# Design review: an antibody Fv against a DUF3263 protein

The starting design is an antibody Fv modelled against a DUF3263 domain-containing protein from Galactobacter valiniphilus. Nothing was measured in a lab: both the structures and the outcomes are computed.

Target: METGEEPVAEARDTPLTPTEQKMLRLESRPFKYAGAKQEAIRALLNLSSAVYYQRLNRLIDSEAAEAFDPQLVRRLRASRPAPLAASSTPVRRSLPGPDTEHEES

Starting design: VH: QVQLLESGAVLARPGTSVKISCKASGFTIKYFPMHWVKQRPGQGLEWIGGNDQADGEIMYDPKFQGRVTITADTSTSTVFMELSSLRSEDTAVYYCARDLVGFFDYWGQGTLVTVSS VL: DIQMTQSPSSLSASVGDRVTITCKASQDISGDLSWYQQKPEKAPKSLIYYATSLEDGVPSRFSGSGSGTDYTLTISSLQPEDFATYYCLQFYNSLLTFGGGTKVEIK

The two are predicted to dock like this:
Amino acid sequence: METGEEPVAEARDTPLTPTEQKMLRLESRPFKYAGAKQEAIRALLNLSSAVYYQRLNRLIDSEAAEAFDPQLVRRLRASRPAPLAASSTPVRRSLPGPDTEHEES
Amino acid sequence: QVQLLESGAVLARPGTSVKISCKASGFTIKYFPMHWVKQRPGQGLEWIGGNDQADGEIMYDPKFQGRVTITADTSTSTVFMELSSLRSEDTAVYYCARDLVGFFDYWGQGTLVTVSS
Amino acid sequence: DIQMTQSPSSLSASVGDRVTITCKASQDISGDLSWYQQKPEKAPKSLIYYATSLEDGVPSRFSGSGSGTDYTLTISSLQPEDFATYYCLQFYNSLLTFGGGTKVEIK
Repeated sequence: METGEEPVAEARDTPLTPTEQKMLRLESRPFKYAGAKQEAIRALLNLSSAVYYQRLNRLIDSEAAEAFDPQLVRRLRASRPAPLAASSTPVRRSLPGPDTEHEES
Repeated sequence: QVQLLESGAVLARPGTSVKISCKASGFTIKYFPMHWVKQRPGQGLEWIGGNDQADGEIMYDPKFQGRVTITADTSTSTVFMELSSLRSEDTAVYYCARDLVGFFDYWGQGTLVTVSS
Repeated sequence: DIQMTQSPSSLSASVGDRVTITCKASQDISGDLSWYQQKPEKAPKSLIYYATSLEDGVPSRFSGSGSGTDYTLTISSLQPEDFATYYCLQFYNSLLTFGGGTKVEIK
């Protein structure tokens, strides 16, 4: 008798890091106050807003985040722009616009 | 530099009202929830009220509902607290505080209100 | 309305001691708790947010832990400047509640 199927090592969800848990907790309540949220991102997480939202966008696609708070993750996925567009521009944040050198894309 | 500067100490008679202020510098209150906290001599901290994080509406602890009014002037970045029908147990230091996300990261120096007959 | 029970109400300790202070919530608050230090005749100073995270400039001897209903502030090696009163604050809902405070005194 042969049980010869070698299990393929699967890329499993890694546990949420402490920073990732804080990000999800920060998102768990709506914020009317943009200043308080921006300062929380800097002070609590030591991240720029750009890096925070880039990481958040990837985080909410993980199984670990969904297990942590399924309702939150569903809400966050539903509220973002088209997911396919989200992968396109690490460069956009720091580069100038079409005919200027230091803003927008 | 974030600073919260409160108005000066008040001596008041029972049954009157007091209105104290908290002026923010280094930020504007338009973008941050603000709260008031009471501390009677030798006693602990009591939350009075402040802006709800989600919608910005003023929320009050039920113990203070009806006697306290919290208002703001965003053009001067100043928060006010008015306490009416003063009693001896209203003798306390009153702090304003900036709310980050349930974390009061900056506090005013405190305003002593003394109610005596 | 969420009640916060902080204990002990006071304690005496020596420089170098490990000090623990607890806050217990009347319901699960999911780590929505912050810690403050207050010295006599001074405004409170923020220490810890989200139960476990130190604010910038707070010495590493301070730590927070806990989940659900039970939360702890620990000072691993008490220093002379740490003699103060400590408060927790829950912010789980729109009606915020301080714990009763813990006065840490020199033995």

H: marks the heavy chain and L: the light chain, each numbered sequentially. Residues without a prefix belong to the target.

The Fv straddles two helical stretches and the loop between them. The light chain faces K22 and R25 on the first stretch, where L:D32 forms a salt bridge with R25. CDR-H2 lies along the loop from P30 to Y33, while CDR-H1 meets G35, A36 and E39 on the second stretch. In CDR-H3, H:L100 rests on A36 and E39, and H:V101 on L26 and F31.

## Trial 1: H:F32L and L:D56Q

The variant with H:F32L and L:D56Q is predicted to engage the target about as strongly as the starting design. In CDR-H1, the phenylalanine covers G35, A36 and E39, whereas leucine sits against E39 and A40. In CDR-L2, the aspartate only grazes A43, and glutamine finds no lasting partner. One hydrophobic contact seems to stand in for another, and neither change is kept.

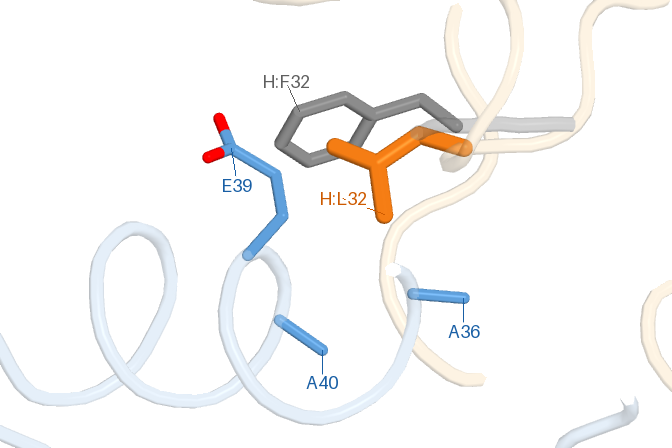
H:F32L near A36, E39 and A40, old binder laid onto the new pose, with the old side chain gray, the new one orange and target residues blue. Dashes in these pictures mark polar contacts in a single prediction; the text goes by what most predictions agree on, which may be fewer bonds.

## Trial 2: L:F91I

Given L:F91I, predicted binding rises. This CDR-L3 position gives up a backbone hydrogen bond to R29 and now only brushes it, which does not explain the gain. Elsewhere, H:Y31 trades backbone hydrogen bonds for packing against Y33, G35 and A36, so the benefit may be indirect. This variant becomes the current lead.

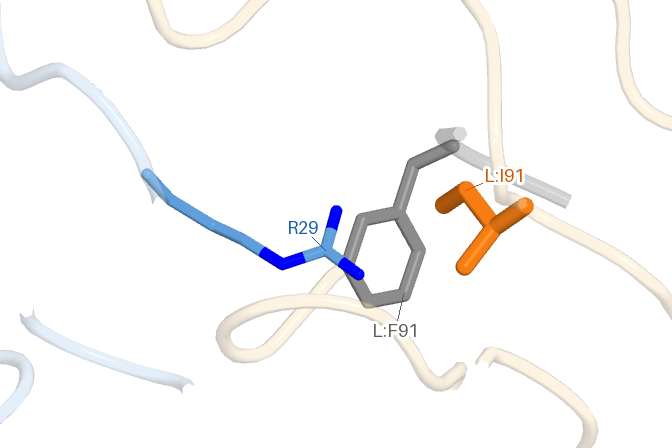
L:F91I beside target R29.

## Trial 3: H:G102R and L:N93G

The model suggests that H:G102R with L:N93G leaves affinity higher than before. Glycine in CDR-H3 hardly reaches R29, but arginine lies against it and hydrogen-bonds to S28 and the R25 backbone. These contacts may outweigh repulsion from the two target arginines. L:93 has no stable contact in either form, so H:R102 is the likelier contributor, though it is not tested alone. Both changes carry forward.

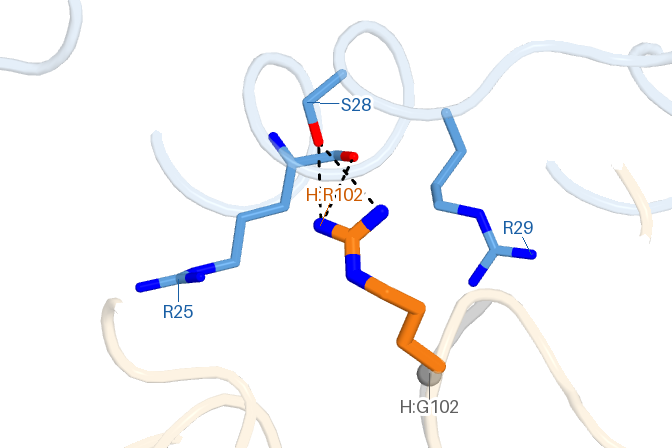
H:G102R with target R25, S28 and R29.

## Trial 4: H:Y31L and L:D32S

The short version for H:Y31L with L:D32S: likely much worse binding. The tyrosine spans Y33, G35, A36 and E39, while leucine ends up at Q21, F68 and R25 in a shifted pose. Serine lacks the charge for the R25 salt bridge and merely skims A43. Either loss could unseat the Fv, and the current lead stands.

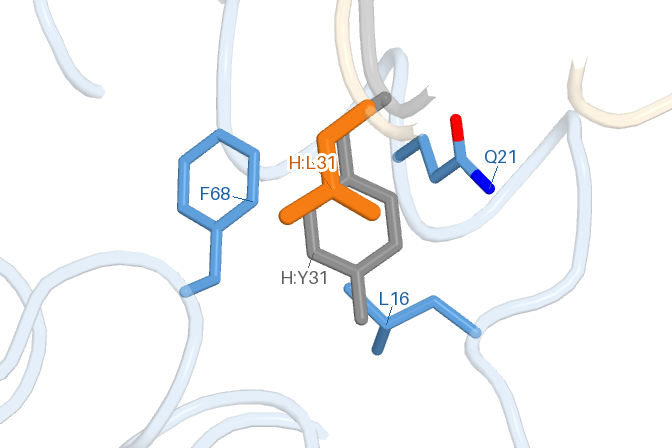
H:Y31L with target L16, Q21 and F68, old binder laid onto the new pose.

## Trial 5: H:Y31V and H:F32R

The variant with H:Y31V and H:F32R is expected to engage the target far less strongly than the current lead. The model cannot place it reliably. Valine is probably too short to replace the tyrosine ring, and arginine swaps the aromatic contact with E39 for a flexible, charged chain. Both are discarded.

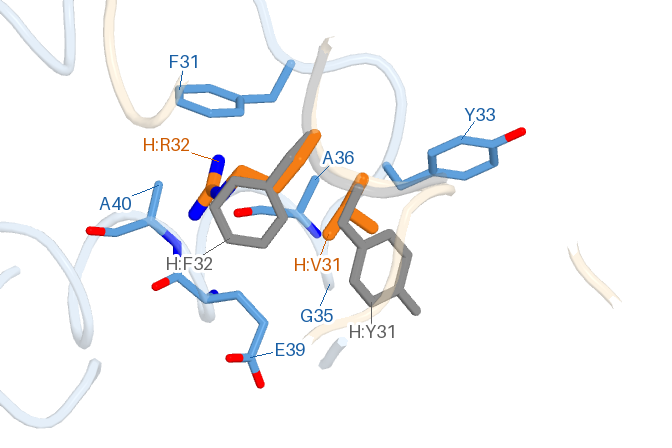
H:Y31V and H:F32R laid onto the earlier pose, near target F31, Y33, G35, A36, E39 and A40.

## Trial 6: L:S30N and L:G31E

With L:S30N and L:G31E, computed binding stays about level. Asparagine keeps the backbone hydrogen bond to R25. Glutamate, replacing a glycine that scarcely meets R25, forms a salt bridge with it, but L:D32 loses its own. CDR-L1 appears to relocate a charge pair without adding one, so the current lead is unchanged.

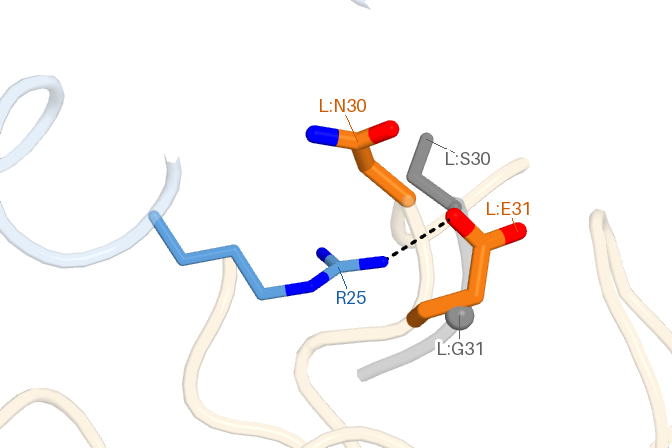
L:S30N and L:G31E around target R25.

## Trial 7: H:L100M

The model suggests that H:L100M leaves affinity lower than before. In the current lead, leucine nestles against A40, A43 and L44. Methionine holds no consistent contact, the pose shifts, and H:Y31 slips off Y33 and A36. This nonpolar patch may suit a compact, branched side chain better than a flexible one. Leucine stays.

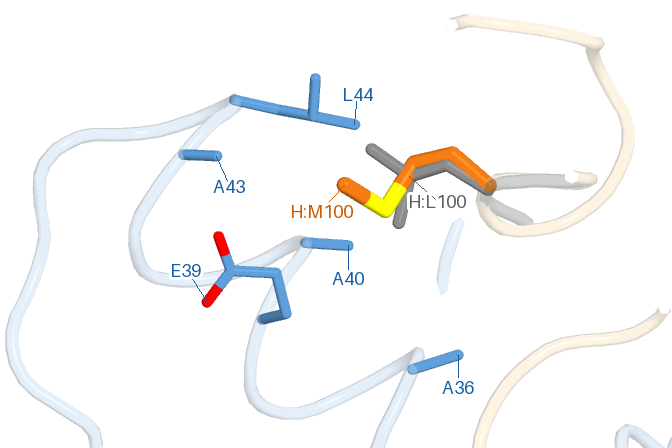
H:L100M with target A36, E39, A40, A43 and L44, old binder laid onto the new pose.

## Trial 8: H:L100Y

For H:L100Y, the short version is likely much worse binding. No dependable pose emerges, so there are no new contacts to read. A large ring with a polar tip plausibly fits poorly where leucine meets the helix at A40, A43 and L44. The change is dropped.

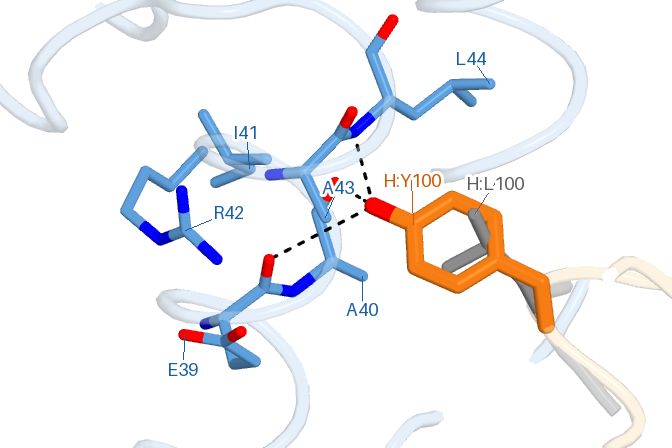
H:L100Y beside target residues E39 through L44.

## Trial 9: H:L100F and H:R102P

The variant carrying H:L100F and H:R102P is predicted to engage the target far less strongly than the current lead. Its placement is uncertain. Phenylalanine again brings a ring to the leucine site, while proline cannot donate arginine's hydrogen bonds and may bend CDR-H3. Their effects cannot be separated, and neither is kept.

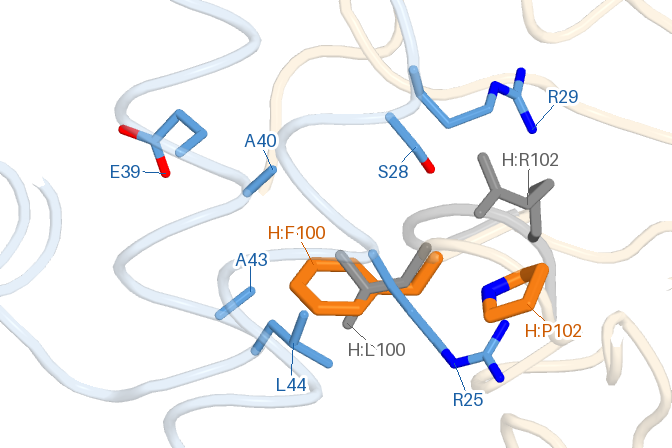
H:L100F and H:R102P laid onto the earlier pose, near target R25, S28, R29, E39, A40, A43 and L44.

## Trial 10: L:D32E and L:I91F

Given L:D32E and L:I91F, modelled binding rises. Glutamate preserves the R25 salt bridge with a longer reach. The restored phenylalanine just grazes R29, where isoleucine had no lasting contact. Elsewhere, H:F32 gains packing on A43, and H:D55 a backbone hydrogen bond to K32. The Fv may be seated better, but neither change can take the credit alone. Both enter the current lead, undoing trial 2.

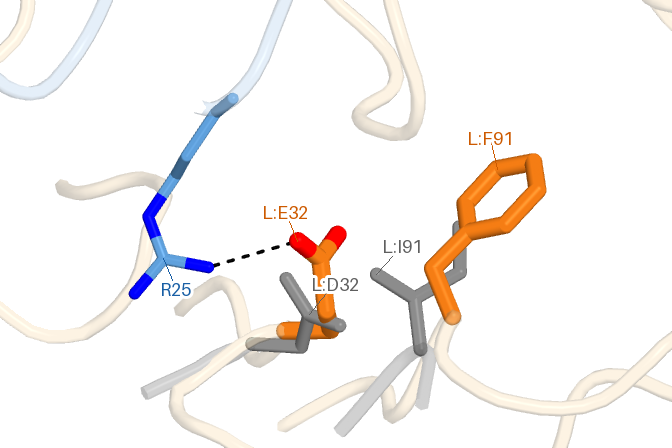
L:D32E and L:I91F near target R25.

## Trial 11: H:R102Q and H:F103Y

The model suggests that H:R102Q with H:F103Y leaves affinity far lower than before. It finds no trustworthy pose. Glutamine removes the like charge near R29, but may be too short to reproduce arginine's bonds to R25 and S28. Tyrosine adds a hydroxyl to a ring that rests on nonpolar L44. Either could be responsible, and both are set aside.

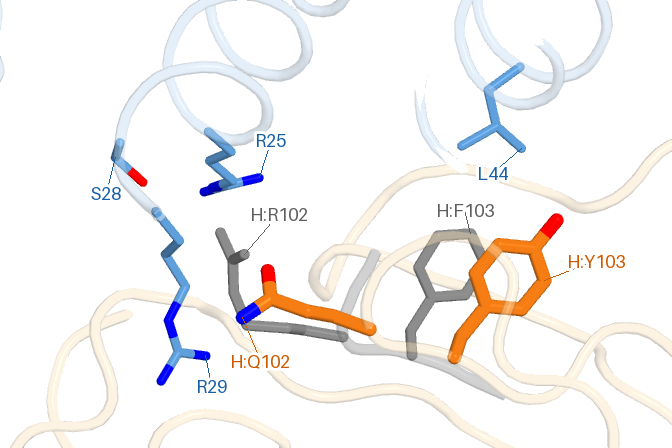
H:R102Q and H:F103Y with target R25, S28, R29 and L44.

## Trial 12: H:K30T and H:R102F

The short version for H:K30T with H:R102F: likely much worse binding. The binding mode is again unresolved. The CDR-H1 lysine lies along Y33 and pairs with E104, a combination that short, neutral threonine cannot supply. Phenylalanine offers bulk at H:102 but no side-chain hydrogen bonds. The current lead keeps its lysine and arginine.

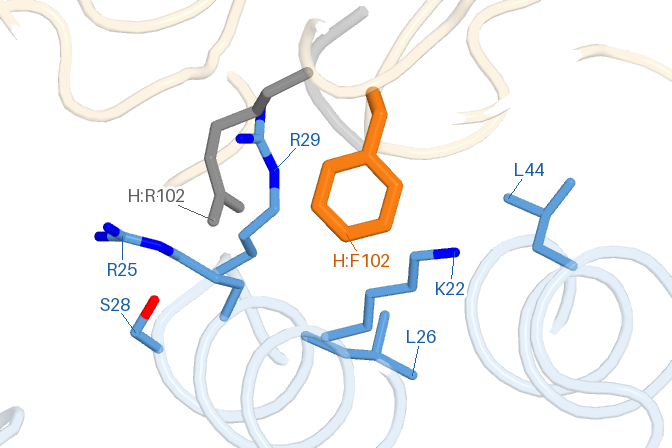
H:R102F among target K22, R25, L26, S28, R29 and L44.

## Trial 13: H:D55E and L:D56Y

The variant with H:D55E and L:D56Y is computed to engage the target far less strongly than the current lead. The Fv adopts a different pose. H:55 in CDR-H2 exchanges its backbone hydrogen bond to K32 for a hydrogen bond to Q21. L:56 leaves M1 and lands on P30, F31 and K32. The tyrosine may favor this rival arrangement, though the pairing leaves that open. Neither change carries forward.

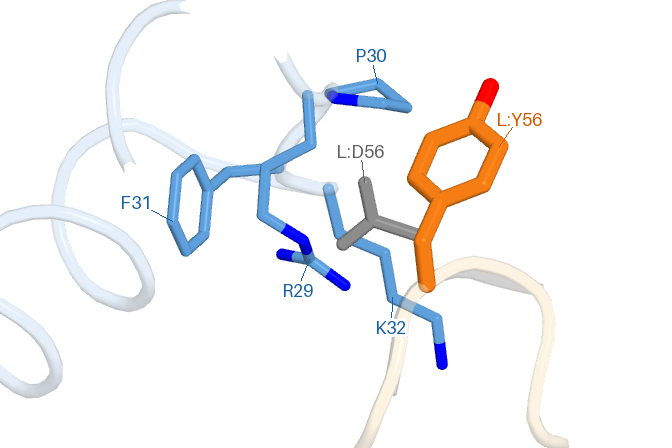
L:D56Y with target R29, P30, F31 and K32, old binder laid onto the new pose.

## Trial 14: H:Y31F

With H:Y31F, predicted binding drops sharply. Phenylalanine retains G35 and makes a backbone hydrogen bond with A36, but loses Y33 and E39. The pose shifts, pulling H:K30 off Y33 and H:A54 off P30. Only a hydroxyl is removed, so ring polarity seems to matter, although no specific hydroxyl bond accounts for it. Tyrosine stays.

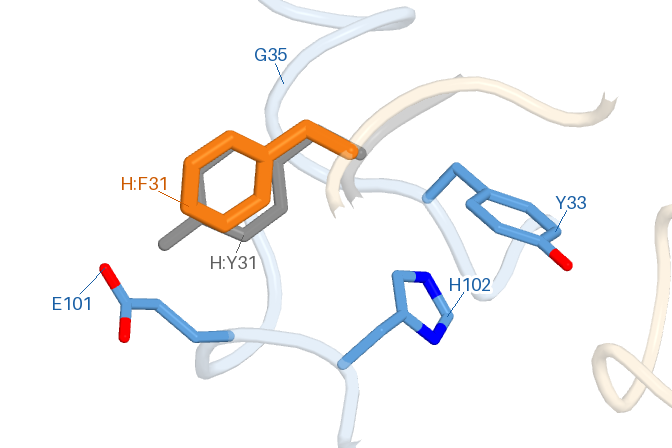
H:Y31F with target Y33, G35, E101 and H102, old binder laid onto the new pose.

## Trial 15: H:Y31H and H:Q53L

The model suggests that H:Y31H with H:Q53L leaves affinity roughly where it was. Histidine keeps the packing on G35 and A36 and hydrogen-bonds to E39, consistent with a preference for a polar ring. Leucine in CDR-H2 gives up all of glutamine's contacts from R29 to K32, while H:T28 gains a backbone hydrogen bond to E39. Gains and losses may cancel, and the current lead holds.

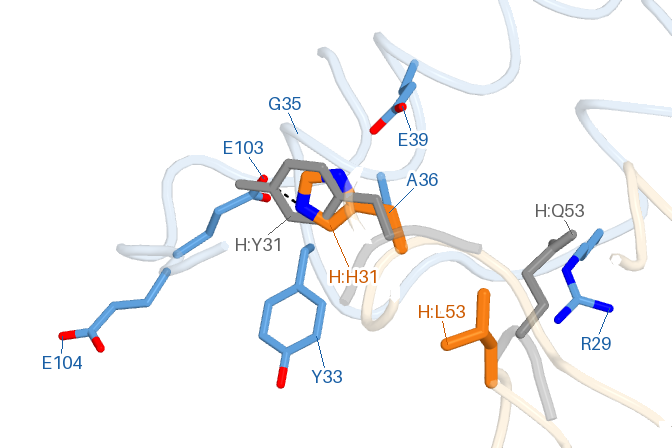
H:Y31H and H:Q53L with target R29, Y33, G35, A36, E39, E103 and E104.

## Trial 16: H:Y31N and H:F32L

For H:Y31N with H:F32L, the short version is likely much worse binding. The model settles on no reliable pose. Asparagine is polar but lacks a broad face to cover Y33, G35, A36 and E39. Leucine at H:32 is tolerated in trial 1, which casts suspicion on asparagine, though the background differs. Neither is adopted.

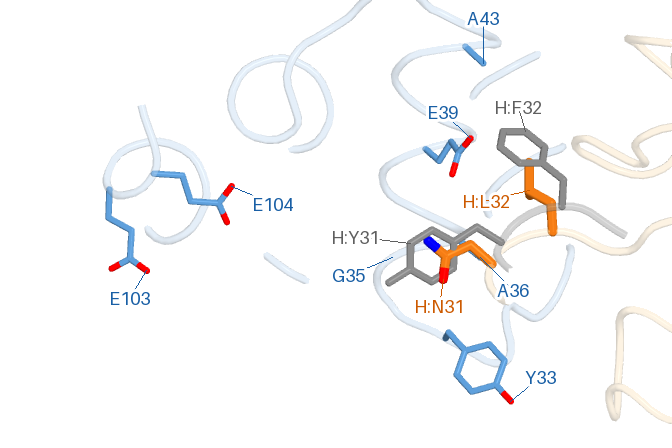
H:Y31N and H:F32L with target Y33, G35, A36, E39, A43, E103 and E104.

## What this target wants

The best design is the one from trial 10, which differs from the start by H:G102R, L:D32E and L:N93G. It has a confidently modelled interface and is predicted to bind far better than the starting design.

Final design: VH: QVQLLESGAVLARPGTSVKISCKASGFTIKYFPMHWVKQRPGQGLEWIGGNDQADGEIMYDPKFQGRVTITADTSTSTVFMELSSLRSEDTAVYYCARDLVRFFDYWGQGTLVTVSS VL: DIQMTQSPSSLSASVGDRVTITCKASQDISGELSWYQQKPEKAPKSLIYYATSLEDGVPSRFSGSGSGTDYTLTISSLQPEDFATYYCLQFYGSLLTFGGGTKVEIK

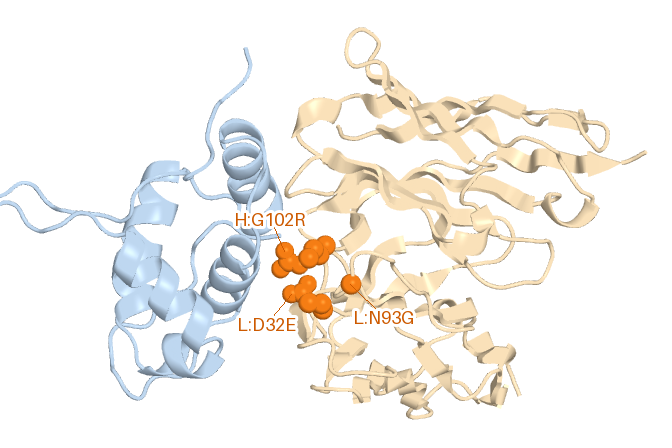
The final complex, target pale blue and binder pale orange, with side chains that differ from the start as orange spheres.

The predictions favor a polar aromatic at H:31, over G35 and A36, and compact, branched leucine at H:100, against A40, A43 and L44. These preferences are the best supported, because single changes test both positions.

Paired changes point to arginine at H:102, hydrogen-bonding to S28 and the R25 backbone despite nearby positive charge. They also favor an acidic CDR-L1 side chain facing R25, here L:E32. Around this core, H:K30 links Y33 and E104, while H:F103, L:Y49 and L:Y50 cover L44. L:30, L:31 and H:53 appear more forgiving in the combinations tried.

The predictions argue against nonpolar or small residues at H:31, and against methionine or rings at H:100. Replacing H:R102, removing the acid facing R25, or combining H:D55E with L:D56Y also looks risky, though each is seen only in paired changes.